# Side-chain requirements of a minibinder against a NifU-domain protein

A phenylalanine projects from a helix near the N-terminus of the target, a bacterial NIF system FeS cluster assembly NifU N-terminal domain-containing protein. Its ring belongs to a hydrophobic stripe bordered by charged residues, which together with nearby loops and short helical segments forms the site for a 92-residue minibinder. All structures and binding outcomes described here are computed predictions, and none has been measured experimentally.

Target sequence: MDENDEVKRFQRELQEQILEDLRRTYSPAAIEHWQNPRNFRRLEDPDGHARVKGACGDTMEMFLKVRDDRIAECAFQTDGCGTTIICGSAATELAAGKSFLEALGAVSASEILRVLGGLPESGVHCAQLAAETLRRALADYQYHKQAPWGKKYRKP

Starting binder sequence: GRMPISYKHMNPEEQRRFLRRARELLVKEGIRIAARVPGLTDEEAEAAVYRHVKRGIDELPDEELVDLLEDNPEKPAEARRRMRRIAERVAR

Co-folded model of the target and the binder:
Amino acid sequence: MDENDEVKRFQRELQEQILEDLRRTYSPAAIEHWQNPRNFRRLEDPDGHARVKGACGDTMEMFLKVRDDRIAECAFQTDGCGTTIICGSAATELAAGKSFLEALGAVSASEILRVLGGLPESGVHCAQLAAETLRRALADYQYHKQAPWGKKYRKP
Amino acid sequence: GRMPISYKHMNPEEQRRFLRRARELLVKEGIRIAARVPGLTDEEAEAAVYRHVKRGIDELPDEELVDLLEDNPEKPAEARRRMRRIAERVAR
């Protein structure tokens, strides 16, 4: 067994021990979102956009592409920790495919927490941040839908 | 593909647990390497190897342990080579 194989085995074993520790705190759904975050990327030229700084100092951005009055793509970026990534992943997954009104009703902090099976108390504010960022991205979409000439003055 | 759990995404308590787990695993691996050295046949020799391996691992900076998660194979390779050199010194 060469040195590279031994290093990969060590990394795998360390990951398994870390996951065992995290399972004491996080649900299976939350860990799944941590390991496979959905929509964790920027979108160019979004139809709706928001950037929100949470009370903890984490910043979340959300990007919407709308087609046929439905969210065709919903993506997010963040400089936050694992719980913020988990919440952005869940929020954007909940929003995808929904109409504007459906997304406003369906993507709340409480619904994000429900689909994640809860979060540690220290991470609850991340669900609030994700829900607020989505609401602001939807509002941005509505504003520019009514006044499309203003889109060229939107900050990136 | 699954994303590895990254140290930078952990909160401070989770980061402390990661560092502890990484050191524990490295000590365990260092002892396994040392046990293959001829002449280690009694409890006293094993205890001496344990102390030397543990001291070497405890002296590793946290930065080098974090590099294990950030997929920097040079850093894990250096840590493992350091463990091997410690085991070889004990066998002399």

In the starting design, binder helix 1 lies along target F10, L14, I18 and L22. The binder's N-terminal loop reaches target W34, Q35 and G82, while helix 4 meets target E6 and V7. Each design below is made from the current lead and compared with it, beginning with this starting sequence.

## 1. L to M at position 68

Binder L68, in helix 3, has no stable contact with the target. Against the current lead, the methionine variant is predicted to be equivalent. M68 makes no stable contact either, so the exchange of similar hydrophobic side chains probably goes unnoticed at the interface. L68 is retained.

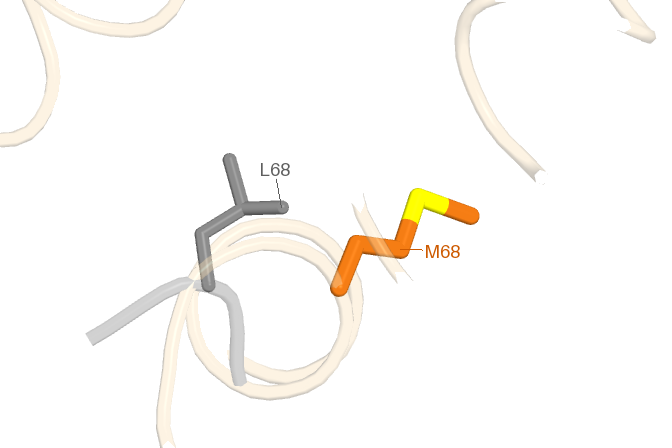
L to M at position 68, with the old binder laid onto the new pose; old side chains are gray, new ones orange and target residues blue, though none is near enough to appear here. These views use one predicted model apiece and draw its polar contacts as dashes; the discussion ignores those that don't recur across predictions.

## 2. H to L at position 9

Binder H9, in the N-terminal loop, rests against target I85 and forms a backbone-to-backbone hydrogen bond with target G82. After the mutation, the binder is expected to hold the target far more loosely than the current lead does. No reliable pose emerges for L9. Leucine has the same backbone groups, which suggests that histidine's flat, polar ring helps seat the loop. H9 stays.

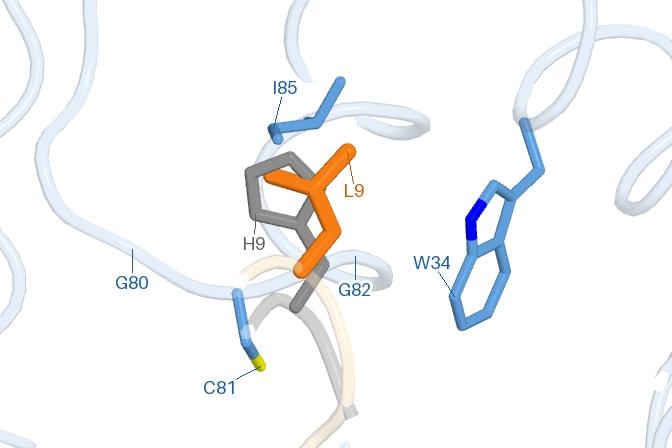
H to L at position 9, beside target W34, G80, C81, G82 and I85.

## 3. R to P at position 2 and E to R at position 88

Binder R2, in the loop, touches and hydrogen-bonds to target Q35, whereas E88 in helix 4 has no lasting target contact. In the model, the pair appears to have no effect on binding.

Binder P2 still touches target Q35, without the hydrogen bond, and R88 finds no partner. Along binder helix 4, M83 replaces P76 against target V7, and R84 gains a salt bridge to target E3 as R80 loses its bridge to target E6. These shifts may cancel, and the lead is unchanged.

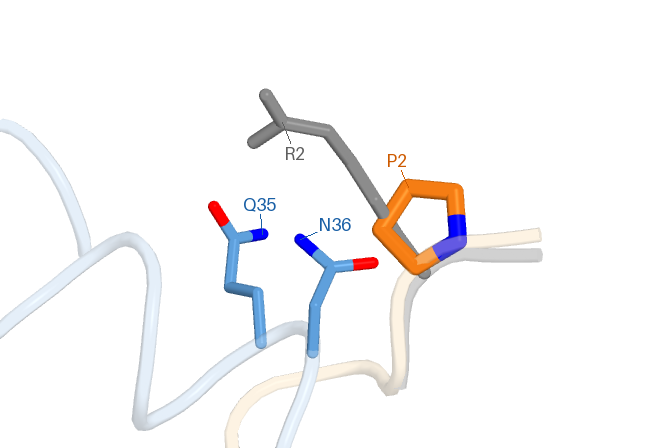
R to P at position 2, beside target Q35 and N36.

## 4. H to I at position 9

Isoleucine, a β-branched residue, replaces the loop histidine that meets target G82 and I85. The essential prediction is that this greatly weakens the interaction. The variant cannot be placed with confidence. Since both aliphatic replacements fare poorly, hydrophobicity alone seems unable to substitute for histidine's shape or polarity, and the mutation is discarded.

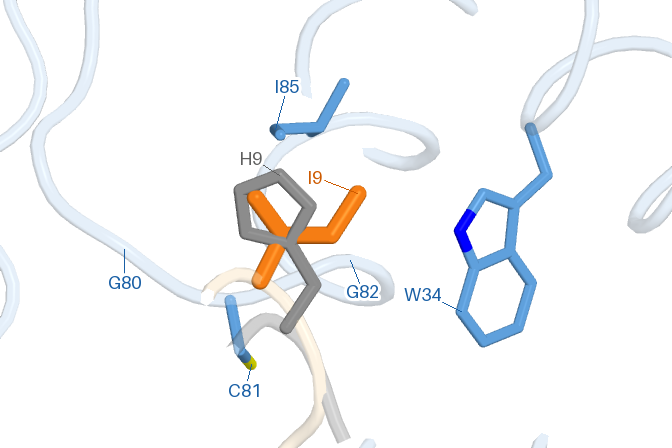
H to I at position 9, with target W34, G80, C81, G82 and I85.

## 5. R to P at position 2 and M to L at position 10

Both positions lie in the binder's loop, where R2 hydrogen-bonds to target Q35 and M10 only grazes target I18. Predicted affinity after these mutations stands above that of the current lead.

Binder P2 rests on target Q35, and L10 now lies against target W34, whose broad indole ring is a suitable partner for leucine. The neutral result of design 3, which also contained P2, points toward L10 as the cause, although neither mutation is examined alone. Both are carried forward in the new lead.

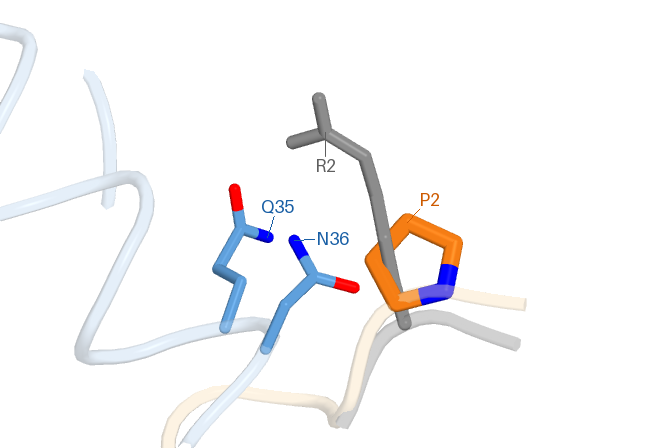
R to P at position 2, with target Q35 and N36.

## 6. R to Q at position 32

Binder R32, in helix 1, sits near the like charge of target R9. Compared with the current lead, the glutamine variant is equivalent in computed binding. Q32 has no persistent target contact, while binder R84 gains a salt bridge to target E3. Any repulsion between the flexible arginines is presumably mild, and R32 remains.

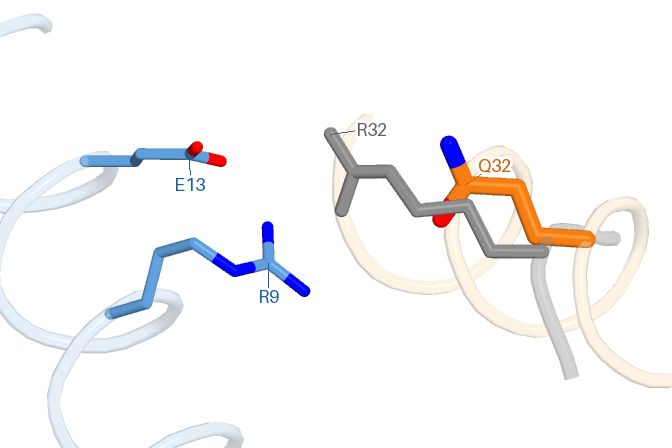
R to Q at position 32, near target R9 and E13.

## 7. L to V at position 69

In the current lead, L69 of binder helix 3 contacts target F10 and L14. With valine there, the binder is predicted to hold the target more tightly. V69 touches the same residues, so the contacts alone do not explain the gain. Possibly the shorter side chain fits more comfortably against the hydrophobic stripe. This design becomes the lead.

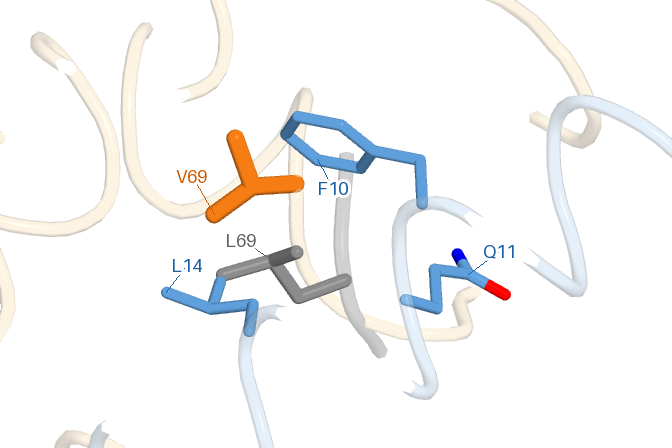
L to V at position 69, facing target F10, Q11 and L14.

## 8. M to L at position 3

Binder M3, in the loop, lies against target Q35 and P37 and pairs its backbone with that of Q35. The mutation appears to leave modelled binding unaffected. L3 preserves these contacts and adds a backbone hydrogen bond to target Q35, while binder P4 meets target Q15. Either hydrophobic side chain evidently supports the backbone pairing, and M3 is kept.

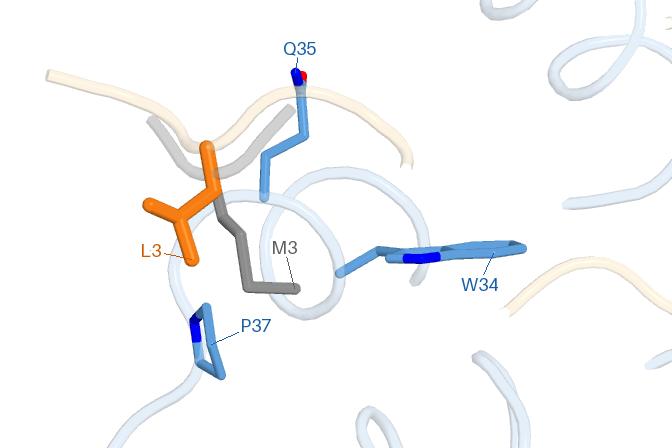
M to L at position 3, beside target W34, Q35 and P37.

## 9. I to S at position 5

Binder I5 reaches from the loop into a cluster of target I18, L19, L22 and W34, and makes a backbone hydrogen bond to target Q15. The main point about serine here is that it severely weakens the predicted interaction. No dependable pose is obtained. A small hydroxyl side chain would probably leave this nonpolar cluster unfilled and deprive the loop of an anchor. I5 stays.

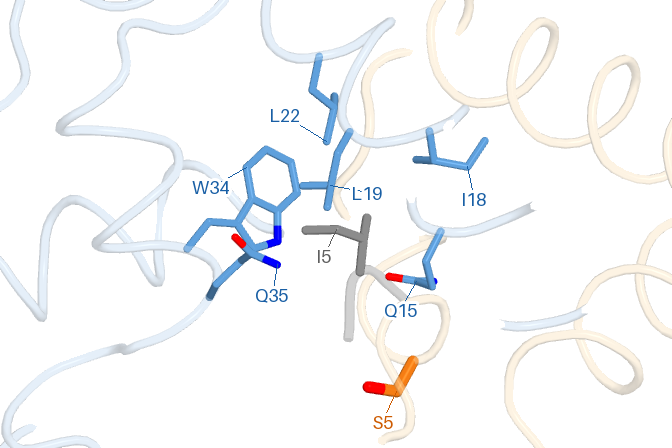
I to S at position 5, with the variant laid onto the earlier pose among target Q15, I18, L19, L22, W34 and Q35.

## 10. A to W at position 77

Binder A77, in helix 4, makes no consistent target contact. Computed affinity after the mutation stands level with that of the current lead. W77 does reach target E3 and V7, but contact at this partly charged edge of the site may bury too little nonpolar surface to matter. The mutation is not adopted.

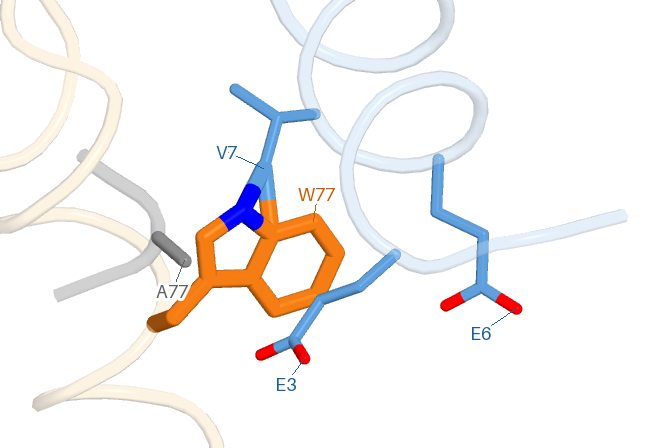
A to W at position 77, with the old binder laid onto the new pose near target E3, E6 and V7.

## 11. A to H at position 77

Histidine now replaces the same helix 4 alanine, which lacks a regular target partner. Set against the current lead, this design is predicted to bind equally well. H77 forms no stable contact, consistent with a tolerant, peripheral position, and alanine remains.

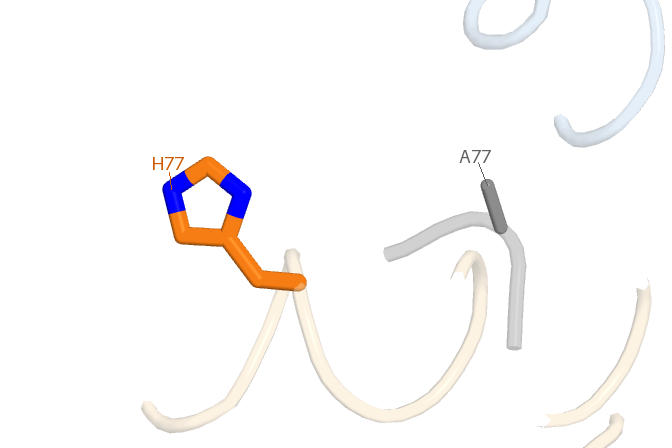
A to H at position 77, with the old binder laid onto the new pose and no target residue close enough to draw.

## 12. R to M at position 17

Binder R17, in helix 1, leans on target D21. After the mutation, the binder is expected to hold the target about as tightly as the current lead does. M17 touches target I18, D21 and L22, while binder R21 loses contact with target Q17. The added hydrophobic contact may merely compensate for removing a positive charge beside an aspartate. R17 is retained.

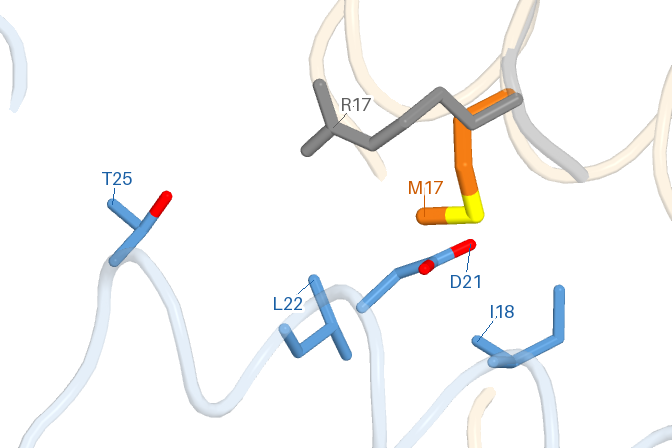
R to M at position 17, facing target I18, D21, L22 and T25.

## 13. D to P at position 71 and A to R at position 77

Binder D71, in helix 3, only brushes target Q11, and A77 in helix 4 has no settled contact. Together the mutations appear to make no difference to predicted binding. P71 rests against target Q11, R77 stays unengaged, and binder R32 gains a salt bridge to target E6. These contacts involve the polar margins of the stripe, which may explain their lack of effect. Neither mutation is kept.

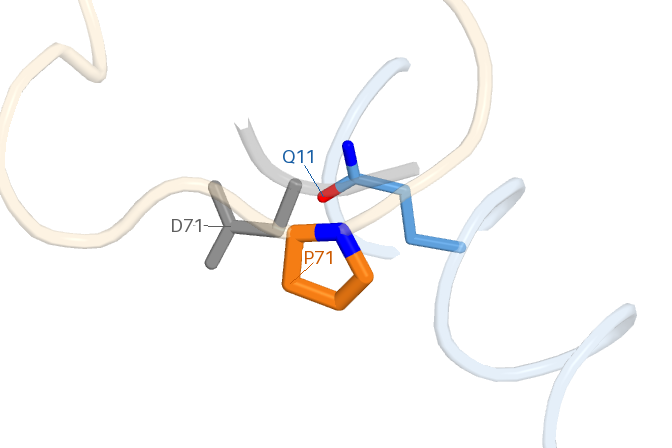
D to P at position 71, beside target Q11.

## 14. P to L at position 76

Binder P76, in helix 4, touches target V7 in the starting design but has no stable contact in the current lead. What matters about this mutation is that it greatly strengthens the modelled interaction.

L76 lies against target V7 and F10. Elsewhere, binder L10 reaches target L22, binder R32 forms a salt bridge with target E13, and binder R81 meets target E3, while binder R21 leaves target Q17. Leucine probably extends the hydrophobic cover around the target's phenylalanine, and removing proline may also let the helix settle differently. The design becomes the lead.

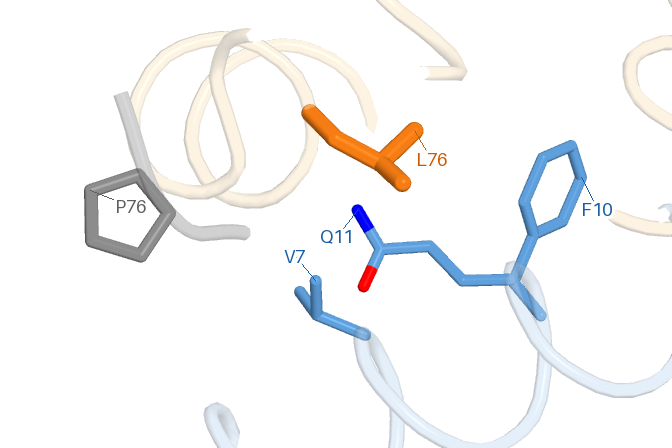
P to L at position 76, with the old binder laid onto the new pose beside target V7, F10 and Q11.

## 15. R to L at position 21 and L to F at position 76

Binder R21, in helix 1, touches target I18 and forms a salt bridge with target D21, close to the like charge of target R24. Binder L76 covers target V7 and F10. Predicted affinity after both mutations is level with that of the current lead.

L21 contacts target Q17 and I18, and F76 keeps the partners of L76. Binder R17 takes over the bridge to target D21, binder R32 touches target R9, and binder P2 leaves target Q35. Charge pairing and hydrophobic cover thus seem preserved, although opposing effects cannot be excluded. The lead is unchanged.

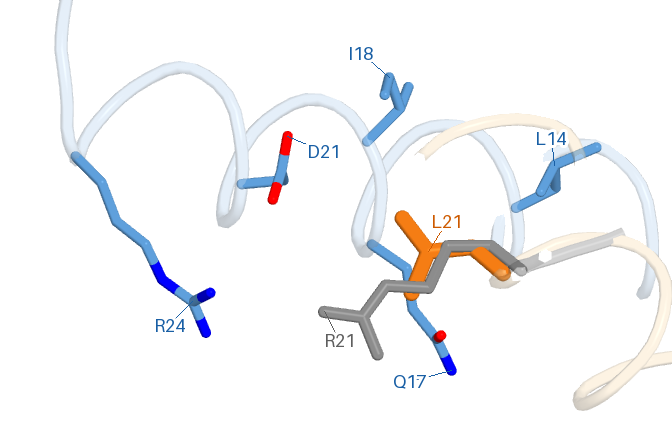
R to L at position 21, among target L14, Q17, I18, D21 and R24.

## 16. E to I at position 14 and L to M at position 25

In binder helix 1, E14 touches target L22 and Y26 and hydrogen-bonds to the tyrosine, while L25 lies on target F10, E13 and L14. Relative to the current lead, predicted binding is far weaker.

I14 keeps only target L22, whereas M25 retains the leucine's partners and adds target Q17. Binder R21 shifts from target I18 toward Q17 and D21, and binder R80 gains a bridge to target E3. In the binder's loop, M3 and L10 lose their packing against target Q35 and L22, respectively. Losing the tyrosine contact is a plausible cause, but the mutations cannot be separated. Both are discarded.

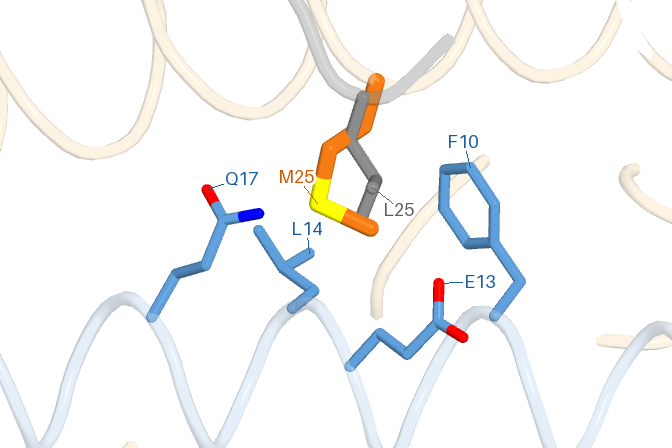
L to M at position 25, facing target F10, E13, L14 and Q17.

## 17. P to S at position 2 and F to I at position 18

Binder P2, in the loop, touches target Q35, and F18 in helix 1 spans target L14 and I18. The pair appears to impair computed binding.

S2 still meets target Q35, while the new isoleucine contacts target I18 and D21 but no longer L14. Other contacts rearrange: among them, binder I5 trades target L19 for Q35, and binder R17 gains a bridge to target D21. The smaller side chain at position 18 may cover the stripe less well, though a more flexible loop could also contribute. Neither mutation is kept.

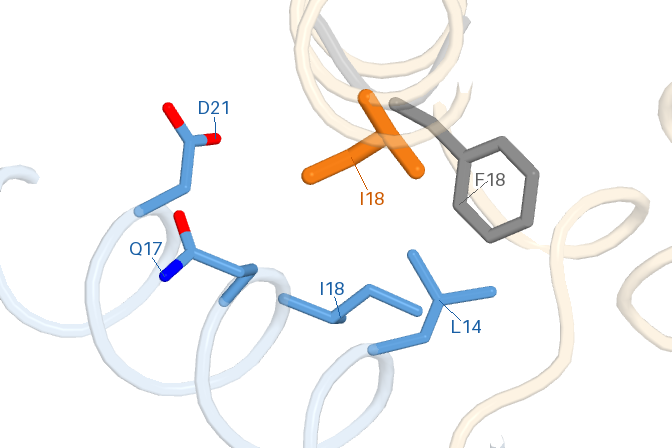
F to I at binder position 18, facing target L14, Q17, I18 and D21.

## The resulting design and the preferences of the target

The best design overall is design 14, which carries R to P at position 2, M to L at position 10, L to V at position 69 and P to L at position 76. Its predicted binding is far better than that of the start, and its interface is modelled with confidence.

Final binder sequence: GPMPISYKHLNPEEQRRFLRRARELLVKEGIRIAARVPGLTDEEAEAAVYRHVKRGIDELPDEELVDLVEDNPEKLAEARRRMRRIAERVAR

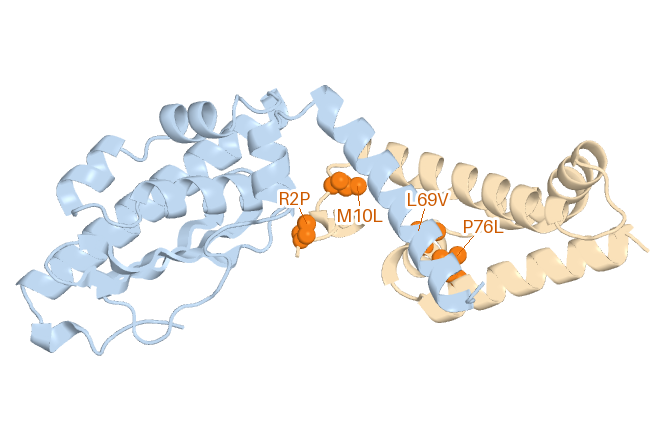
The final complex, with the target pale blue, the binder pale orange and side chains that differ from the start as orange spheres.

The predictions favor continuous nonpolar cover of the target's stripe from V7 to L22. Around target F10, this means leucine at binder position 76, where phenylalanine may also serve, and valine in preference to leucine at 69. Binder F18, A22, L25 and L26 supply the adjoining face of helix 1. In the binder's loop, the favored residues are I5 in the hydrophobic cluster, H9 beside target G82 and I85, and probably L10 against target W34. Position 3 accepts methionine or leucine.

The changes to avoid, according to the models, are serine at binder position 5 and aliphatic replacements at 9. Binder E14, with its hydrogen bond to target Y26, and F18 also seem worth preserving, though that evidence comes from paired mutations. Added contacts or altered charges at binder positions 17, 32, 71 and 77 bring no predicted gain, so a close hydrophobic fit around target F10 and W34 appears to matter more than elaborating the rim.